Designing an antibody Fv against a STAS/SEC14 domain-containing protein

The target was a STAS/SEC14 domain-containing protein from an unclassified Thalassotalea.

Target sequence: MSTDDFHICSTSDVLLLTFDEDWALDGYKNRFGESLLEHAKEFNDKKWAVIDDISNWPIKIPEEMEMCNELATRCVEKGFRHCAVCGQEYAISKWMMNKVIPNKVEIAYFDSLSEAKNWLSSLGYNTNFQ

Starting antibody, numbered sequentially along each chain: VH: QVQLVQSGAEVKKPGASVKVSCKVSGYPVNMLITHWVRQAPGKGLEWMGGFIPIINFEIYAQKFQGRVTMTEDTSTDTAYMELSSLRSEDTAVYYCATRRIRSVSPFLFHPWGQGTLVTVSS VL: QSVVTQPPSVSAAPGQKVTISCSGSSSNTGGKRVSWYQQLPGTAPKLLIYDSDKRPSGIPDRFSGSKSGTSATLGITGLQTGDEADYYCGTVENSKHRLVFGGGTKLTVL

The two are predicted to dock like this:
């Protein structure tokens, strides 16, 4: 039985992250980070990207942003290089993502999943999710 | 139960500043987004901006950028909005309204303060 | 630059149904969550509907919200004289990173 309130889909070099409306930030601390890092291992330190659908993200407090930054930094060590953000783009969401995502990662914002996929595809990533 | 009580009515001359307070009870002010909305006599609601104390984040409507400052004092659970360089067009009722930072609904404003009339006249 | 538009006034008799529209574009009402506020004369606005169709605790089920395309609708059934008020929709204007209200609709119960 799945108790996960987040979902990770992958291609050969892209992860698509989505979250349920009732997503709990403590689940982020204990399960999401572990699952993300498990998927990252499968890229064997080659370059990879994320599509981050933040439609259901709450505002994060400083402790939570620091934990996210540590997770993202570990992902950079494993080849994470591009982040396409979609869902909601408020000034606060953009500000939070700029705090969380390391400078080595190029981040861009889109109104839709289709536009996010198009951007990553233009960079040579495989956006065909099964 | 969250309650918002605002400071009393003010009369100001053009060019002055006004600082309206909004005391929050029943919930920590630093876990709220406090928004400020004004309403000129006989007119509709106009969003001015919002402030999130725990991350010290502020966003202002472009119209007010450079004239408005939104702050809070966590020791007194009080949010503030200061508007400078007042003009007669700034005559309005000024409301504070809150949203919990954990809500994903950006326009879930509940509760509202009772409003503060600011009159700008020569 | 998008404008969220409401009719300036609507009216109906007690016991009847009325709808109030909130019209925008794909960058606001079409793609974002819509809220509705009631402002009784001389009072602060009160939240009626959030996330386009959800009622907060304490709001009677005769108030309802819906969204189709770029238009959101507040429905009020069983009209009472106490429903006479101004009604505002609110949403996010994504391209401007701001919150916007519609111009308001005065409901008269005749």
């Amino acid at each position: 039985m799945s108790t996960d309130d987040f979902h990770i889909c992958s291609t050969s070099d892209v992860l698509l992250l989505t979250f349920d409306e009732d997503w709990a930030l403590d689940g982020y601390k204990n399960r999401f980070g572990e699952s993300l890092l498990e998927h990252a291992k499968e890229f064997n330190d080659k370059k990879w990207a994320v599509i981050d659908d933040i439609s259901n993200w709450p505002i994060k407090i400083p402790e939570e942003m620091e934990m996210c930054n540590e997770l993202a930094t570990r992902c950079v060590e494993k080849g994470f290089r591009h982040c396409a953000v979609c869902g909601q783009e408020y000034a606060i969401s953009k500000w939070m993502m700029n705090k969380v995502i390391p400078n080595k990662v190029e981040i861009a914002y889109f109104d839709s999943l289709s536009e996010a996929k198009n951007w990553l595809s233009s960079l040579g990533y495989n956006t065909n999710f099964q | 139960q969250v309650q918002l009580v605002q400071s009393g009515a003010e009369v100001k001359k053009p060019g002055a500043s006004v600082k309206v307070s909004c005391k929050v009870s029943g919930y920590p002010v630093n876990m709220l987004i406090t928004h400020w909305v004004r309403q000129a006599p006989g007119k509709g609601l106009e969003w001015m901006g919002g402030f999130i104390p725990i991350i010290n984040f502020e966003i202002y409507a472009q119209k007010f950028q450079g004239r408005v400052t939104m702050t809070e004092d966590t020791s007194t659970d009080t949010a503030y909005m200061e508007l400078s360089s007042l003009r007669s067009e700034d005559t309005a009722v000024y409301y504070c309204a809150t949203r919990r930072i954990r809500s994903v609904s950006p326009f879930l404003f509940h509760p509202w303060g009772q409003g503060t009339l600011v009159t700008v006249s020569s | 630059q998008s404008v969220v538009t409401q009719p300036p006034s609507v009216s109906a008799a007690p016991g009847q149904k009325v709808t109030i529209s909130c019209s925008g574009s794909s960058s606001n009402t079409g793609g974002k969550r819509v809220s509705w506020y009631q402002q009784l004369p001389g009072t602060a606005p009160k939240l009626l509907i959030y996330d386009s169709d959800k009622r907060p605790s304490g709001i009677p089920d005769r108030f309802s919200g819906s969204k189709s395309g770029t238009s959101a609708t507040l429905g009020i059934t069983g009209l009472q004289t106490g429903d006479e008020a101004d009604y505002y929709c609110g949403t996010v204007e994504n391209s401007k990173h701001r919150l916007v209200f519609g111009g308001g609709t005065k409901l008269t119960v005749l």

All structures and binding effects described here were computed, and none was measured.

The first round tried heavy-chain I33V in CDR-H1, and predicted affinity was essentially unchanged. Ile33 had rested against target Ile59, which valine, one carbon shorter, only grazed. That contact appeared to matter little, and the starting antibody remained the working design.

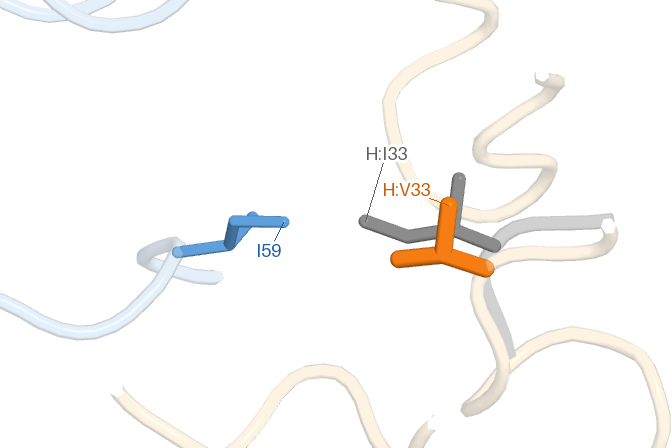
Heavy-chain I33V beside target Ile59, with the old side chain gray, the new one orange and the target blue. The close-ups each come from a single predicted structure, whose polar contacts are dashed; a bond that most other predictions lack is treated as absent in the text.

Round two made light-chain V92Y in CDR-L3, and predicted affinity rose. Like valine, tyrosine lay against target Tyr90, but it also hydrogen-bonded to the backbone of target Ala91. A ring with a polar tip probably suited this junction of loop and helix, even though heavy-chain Ile59 lost contact with that alanine. The replacement joined the working design.

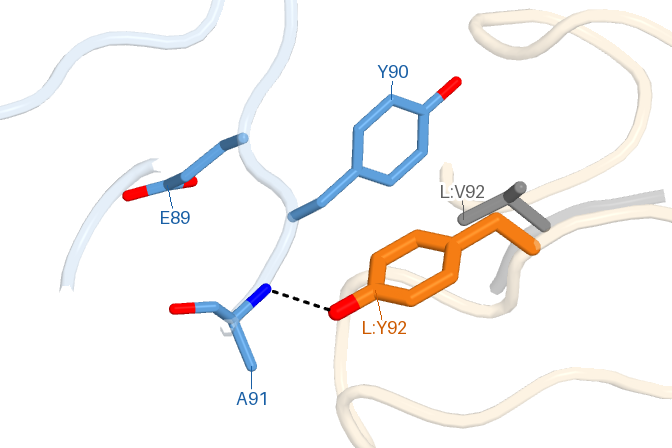
Light-chain V92Y with target Glu89, Tyr90 and Ala91.

Round three combined heavy-chain I33L+F57Y, which ranked about level with the working design. Leu33 only brushed target Ile59. In CDR-H2, Phe57 had covered the target's helical Ala91, Ile92 and Trp95; tyrosine kept the latter two and hydrogen-bonded to the Ile92 backbone. Gains and losses may have cancelled, and neither replacement was kept.

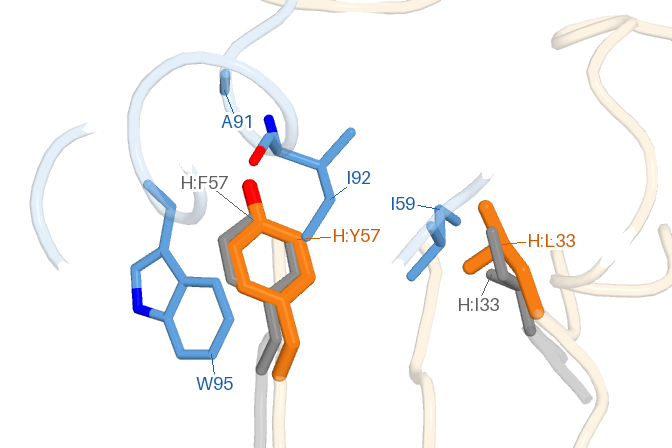
Heavy-chain I33L+F57Y with target Ile59, Ala91, Ile92 and Trp95.

Round four tested heavy-chain V104T in CDR-H3, with no real change in predicted affinity. Threonine has much the same shape as valine and met the same target loop residues, Asn56 and Pro58. Its hydroxyl brought no apparent benefit, so valine stayed.

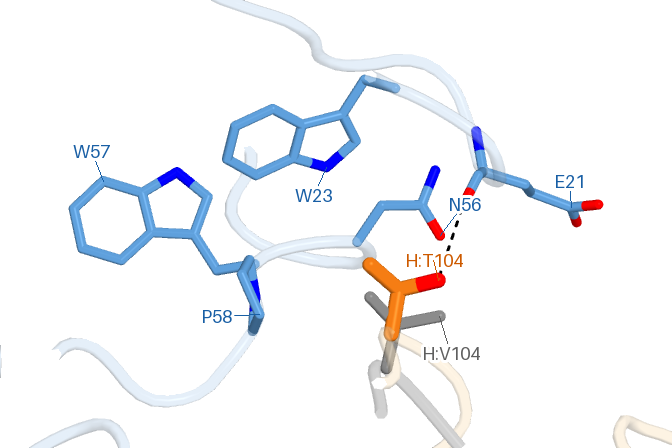
Heavy-chain V104T near target Asn56, Trp57 and Pro58.

In round five, heavy-chain I55F+R102I ranked far worse and was dropped. Ile55 had nestled against target Pro62 and Trp95, while Arg102 had touched target Ile61 and formed a salt bridge with Glu64. The variant could not be placed reliably on the target. Crowding by phenylalanine, loss of the charge pair or both could have been responsible.

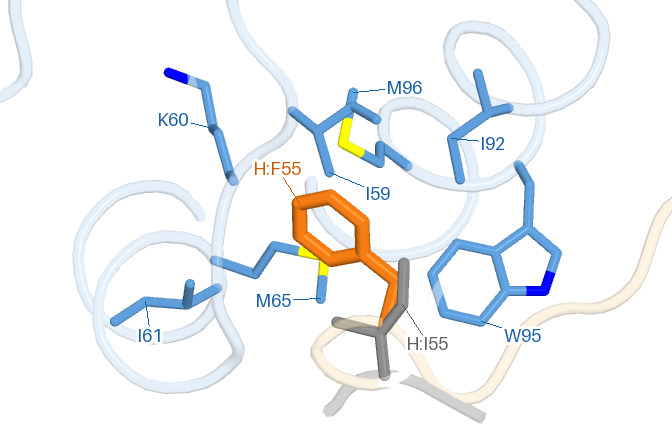
Heavy-chain I55F, laid onto the earlier design's pose, near target Ile61, Met65 and Trp95.

Round six tried heavy-chain F57L, and predicted affinity fell. Of phenylalanine's target partners, Ala91, Ile92 and Trp95, leucine reached only the last. Heavy-chain Ile59 picked up the other two, but contacts with target Pro62 and Tyr90 were lost elsewhere. Since tyrosine had been tolerated in round three, this helix face seemed to favor a broad aromatic ring. Phe57 was retained.

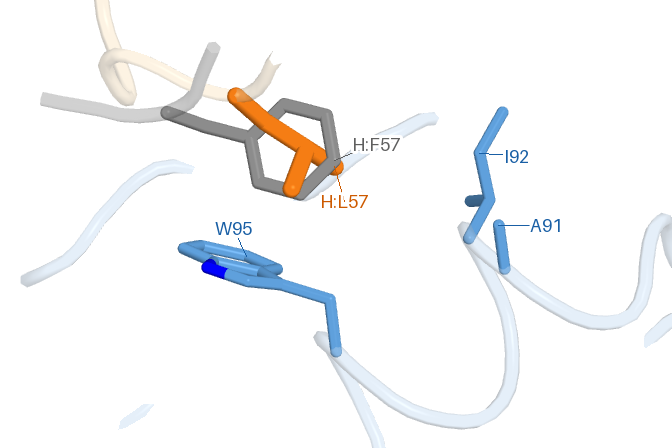
Heavy-chain F57L with target Ala91, Ile92 and Trp95.

Round seven returned to heavy-chain I33V, now alongside light-chain Tyr92, and the ranking again held steady. Valine once more eased away from target Ile59, reinforcing the impression that this contact contributed little. The working design was unchanged.

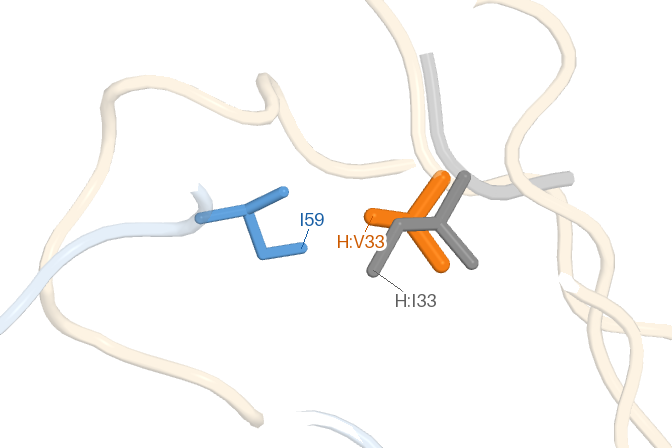
Heavy-chain I33V next to target Ile59.

Round eight paired heavy-chain I55K+light-chain Y92F, and predicted affinity was far lower. No dependable model of the complex emerged. Lysine brought a charge to the position that had faced nonpolar target Pro62 and Trp95, and phenylalanine lacked the hydroxyl available for bonding to target Ala91. Their effects could not be separated, and both were discarded.

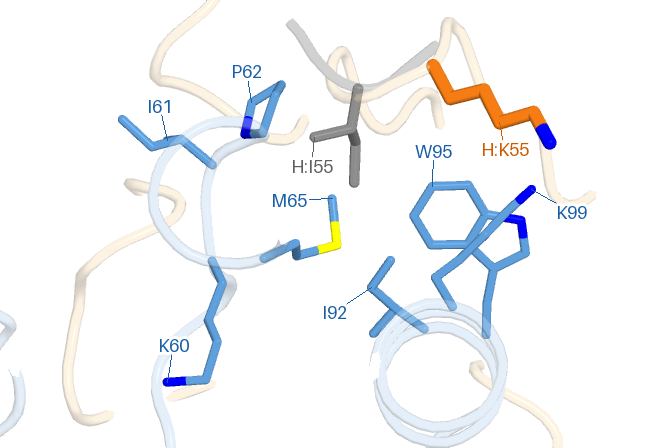
Heavy-chain I55K, laid onto the earlier design's pose, near target Pro62, Trp95 and Lys99.

In round nine, heavy-chain V104T+F107N was far inferior by the score and was set aside. Its placement on the target was uncertain. V104T alone had been neutral, so suspicion fell on F107N. Phe107 had only skimmed target Tyr90, which hardly explained such a drop; perhaps its ring supported the shape of CDR-H3.

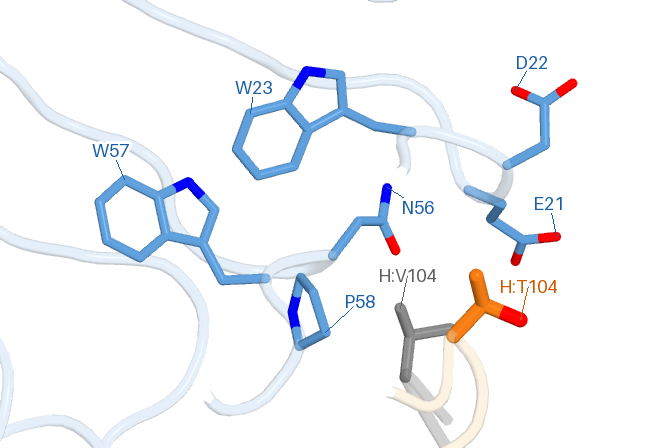
Heavy-chain V104T, laid onto the earlier design's pose, near target Asn56, Trp57 and Pro58.

Round ten introduced light-chain H97D+L99Y in CDR-L3, and predicted affinity was higher. His97 had made glancing contact with target Glu89, Ala91 and Lys94, whereas aspartate settled against Ala91. Neither leucine nor tyrosine at position 99 touched the target consistently. The contacts explained little of the gain, and neither replacement could be credited alone. Both entered the working design.

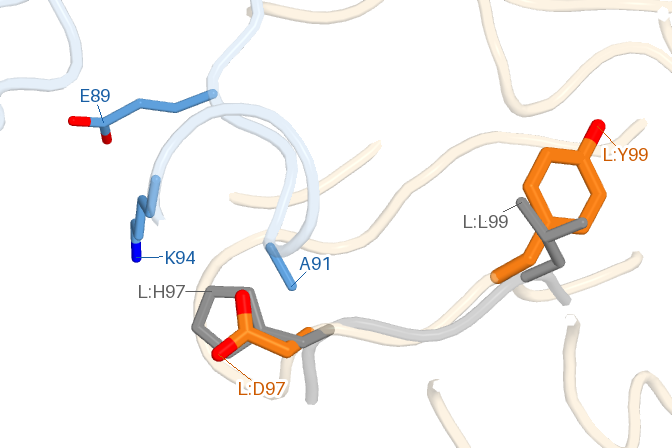
Light-chain H97D+L99Y with target Glu89, Ala91 and Lys94.

Round eleven made heavy-chain I101N in CDR-H3, which ranked worse. Ile101 had held target Ile59 through both side-chain packing and a hydrogen bond between their backbones. Asparagine kept only a faint contact, and heavy-chain Met31 lost target Ile61. The hydrophobic side chain probably helped hold the two backbones together, and it was kept.

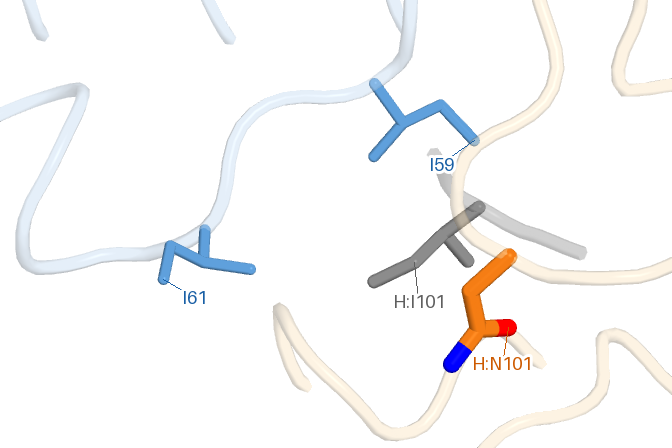
Heavy-chain I101N with target Ile59 and Ile61.

Round twelve tried heavy-chain P106W, and predicted affinity stayed about the same. Proline had touched target Ile59, Tyr90 and Ile92. Tryptophan gave up Tyr90, added target Trp57, Pro58, Gln88 and Met96, and hydrogen-bonded to the Trp57 backbone. The wider reach earned nothing, possibly because proline's rigidity was lost, so Pro106 remained.

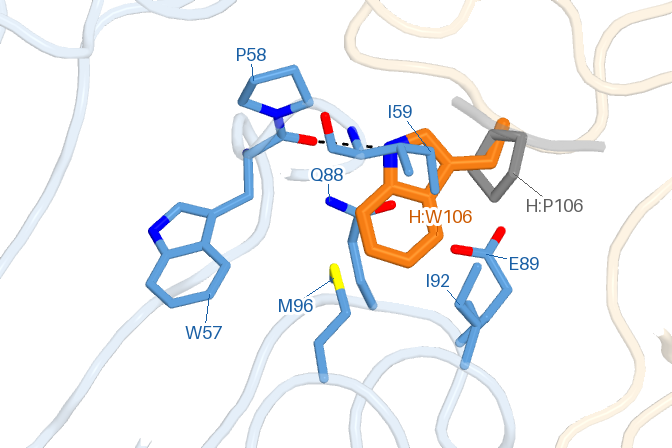
Heavy-chain P106W among target Trp57, Pro58, Ile59, Gln88, Ile92 and Met96.

In round thirteen, light-chain Y92E lowered predicted affinity. Glutamate still touched target Tyr90 and hydrogen-bonded to it, but lost tyrosine's bond to the target Ala91 backbone. Other hydrogen bonds shifted too, including the loss of the one between heavy-chain Ile101 and target Ile59. An acid near target Glu89 was plausibly a poor substitute for a neutral ring, and Tyr92 stayed.

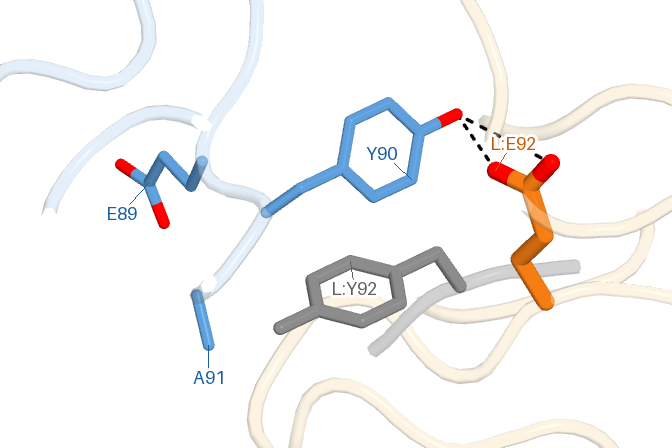
Light-chain Y92E with target Glu89, Tyr90 and Ala91.

Round fourteen tested light-chain N94K in CDR-L3, which was superior by the score. Asparagine had only loosely met target Glu89, Lys94 and Asp111. Lysine lay along Glu89 and formed salt bridges with both it and Asp111. A long, positive side chain appeared to complement these acidic loop residues, and the replacement was carried into the working design.

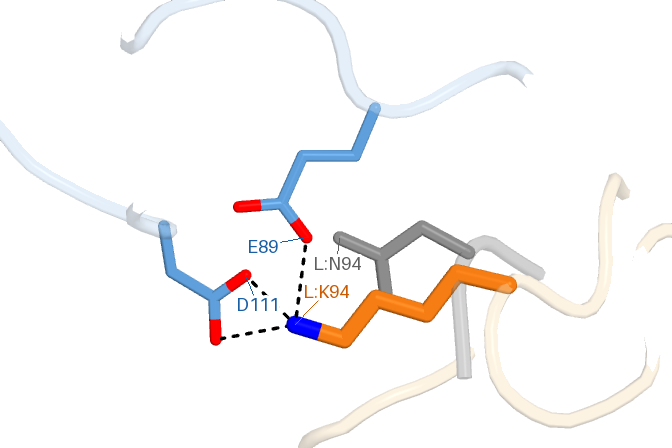
Light-chain N94K with target Glu89 and Asp111.

Round fifteen tried light-chain K32F in CDR-L1, and it ranked much the same. Lysine had just reached target Asp111, while phenylalanine spread across target Gln88, Glu89 and Tyr90. Heavy-chain Phe107 meanwhile lost its contact with that tyrosine, so one ring may simply have substituted for another. The replacement was not adopted.

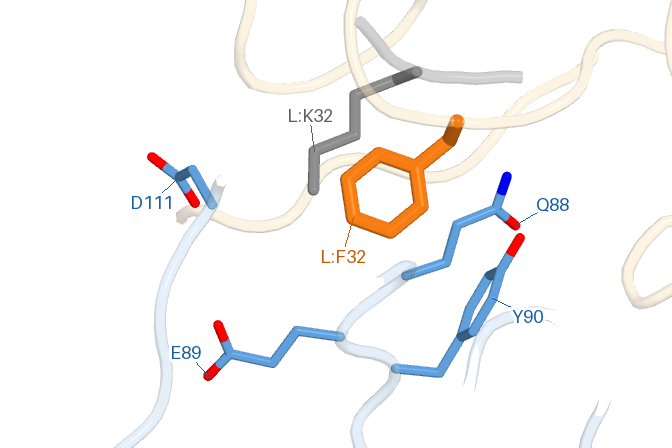
Light-chain K32F with target Gln88, Glu89, Tyr90 and Asp111.

Round sixteen made light-chain R98E in CDR-L3, leaving predicted affinity about level. Neither side chain had a lasting target contact, which probably explained why reversing the charge mattered so little. Arg98 was retained.

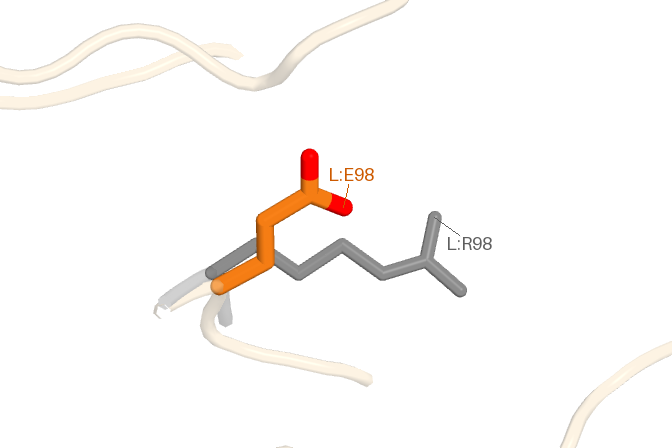
Light-chain R98E, with no target residue close enough to be drawn.

The best design was therefore the one from round fourteen, carrying light-chain V92Y+N94K+H97D+L99Y with the original heavy chain. It ranked far better than the start, though its modelled interface was only moderately confident.

Final design: VH: QVQLVQSGAEVKKPGASVKVSCKVSGYPVNMLITHWVRQAPGKGLEWMGGFIPIINFEIYAQKFQGRVTMTEDTSTDTAYMELSSLRSEDTAVYYCATRRIRSVSPFLFHPWGQGTLVTVSS VL: QSVVTQPPSVSAAPGQKVTISCSGSSSNTGGKRVSWYQQLPGTAPKLLIYDSDKRPSGIPDRFSGSKSGTSATLGITGLQTGDEADYYCGTYEKSKDRYVFGGGTKLTVL

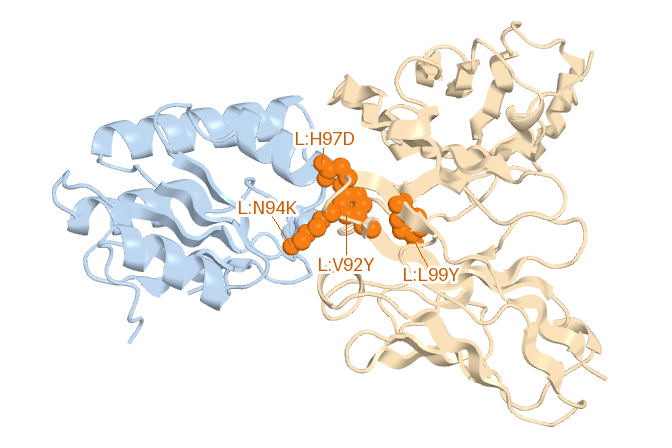
The final complex, with the target pale blue, the antibody pale orange and side chains that differ from the start as orange spheres.

For this target, the predictions favored a largely hydrophobic heavy-chain surface. That meant an aromatic ring at position 57 over target Ala91, Ile92 and Trp95, and a nonpolar side chain such as isoleucine at 101 against target Ile59. They also supported keeping heavy-chain Ile55, Phe107 and Arg102, the partner of target Glu64, although these were changed only in pairs.

On the light chain, the predictions favored tyrosine at 92 to meet target Tyr90 and the Ala91 backbone, lysine at 94 for target Glu89 and Asp111, and Asp97 together with Tyr99. They argued against leucine at heavy-chain 57, asparagine at heavy-chain 101 or, less directly, 107, and glutamate at light-chain 92. Extra contacts from bulky rings at heavy-chain 106 or light-chain 32 brought no predicted gain.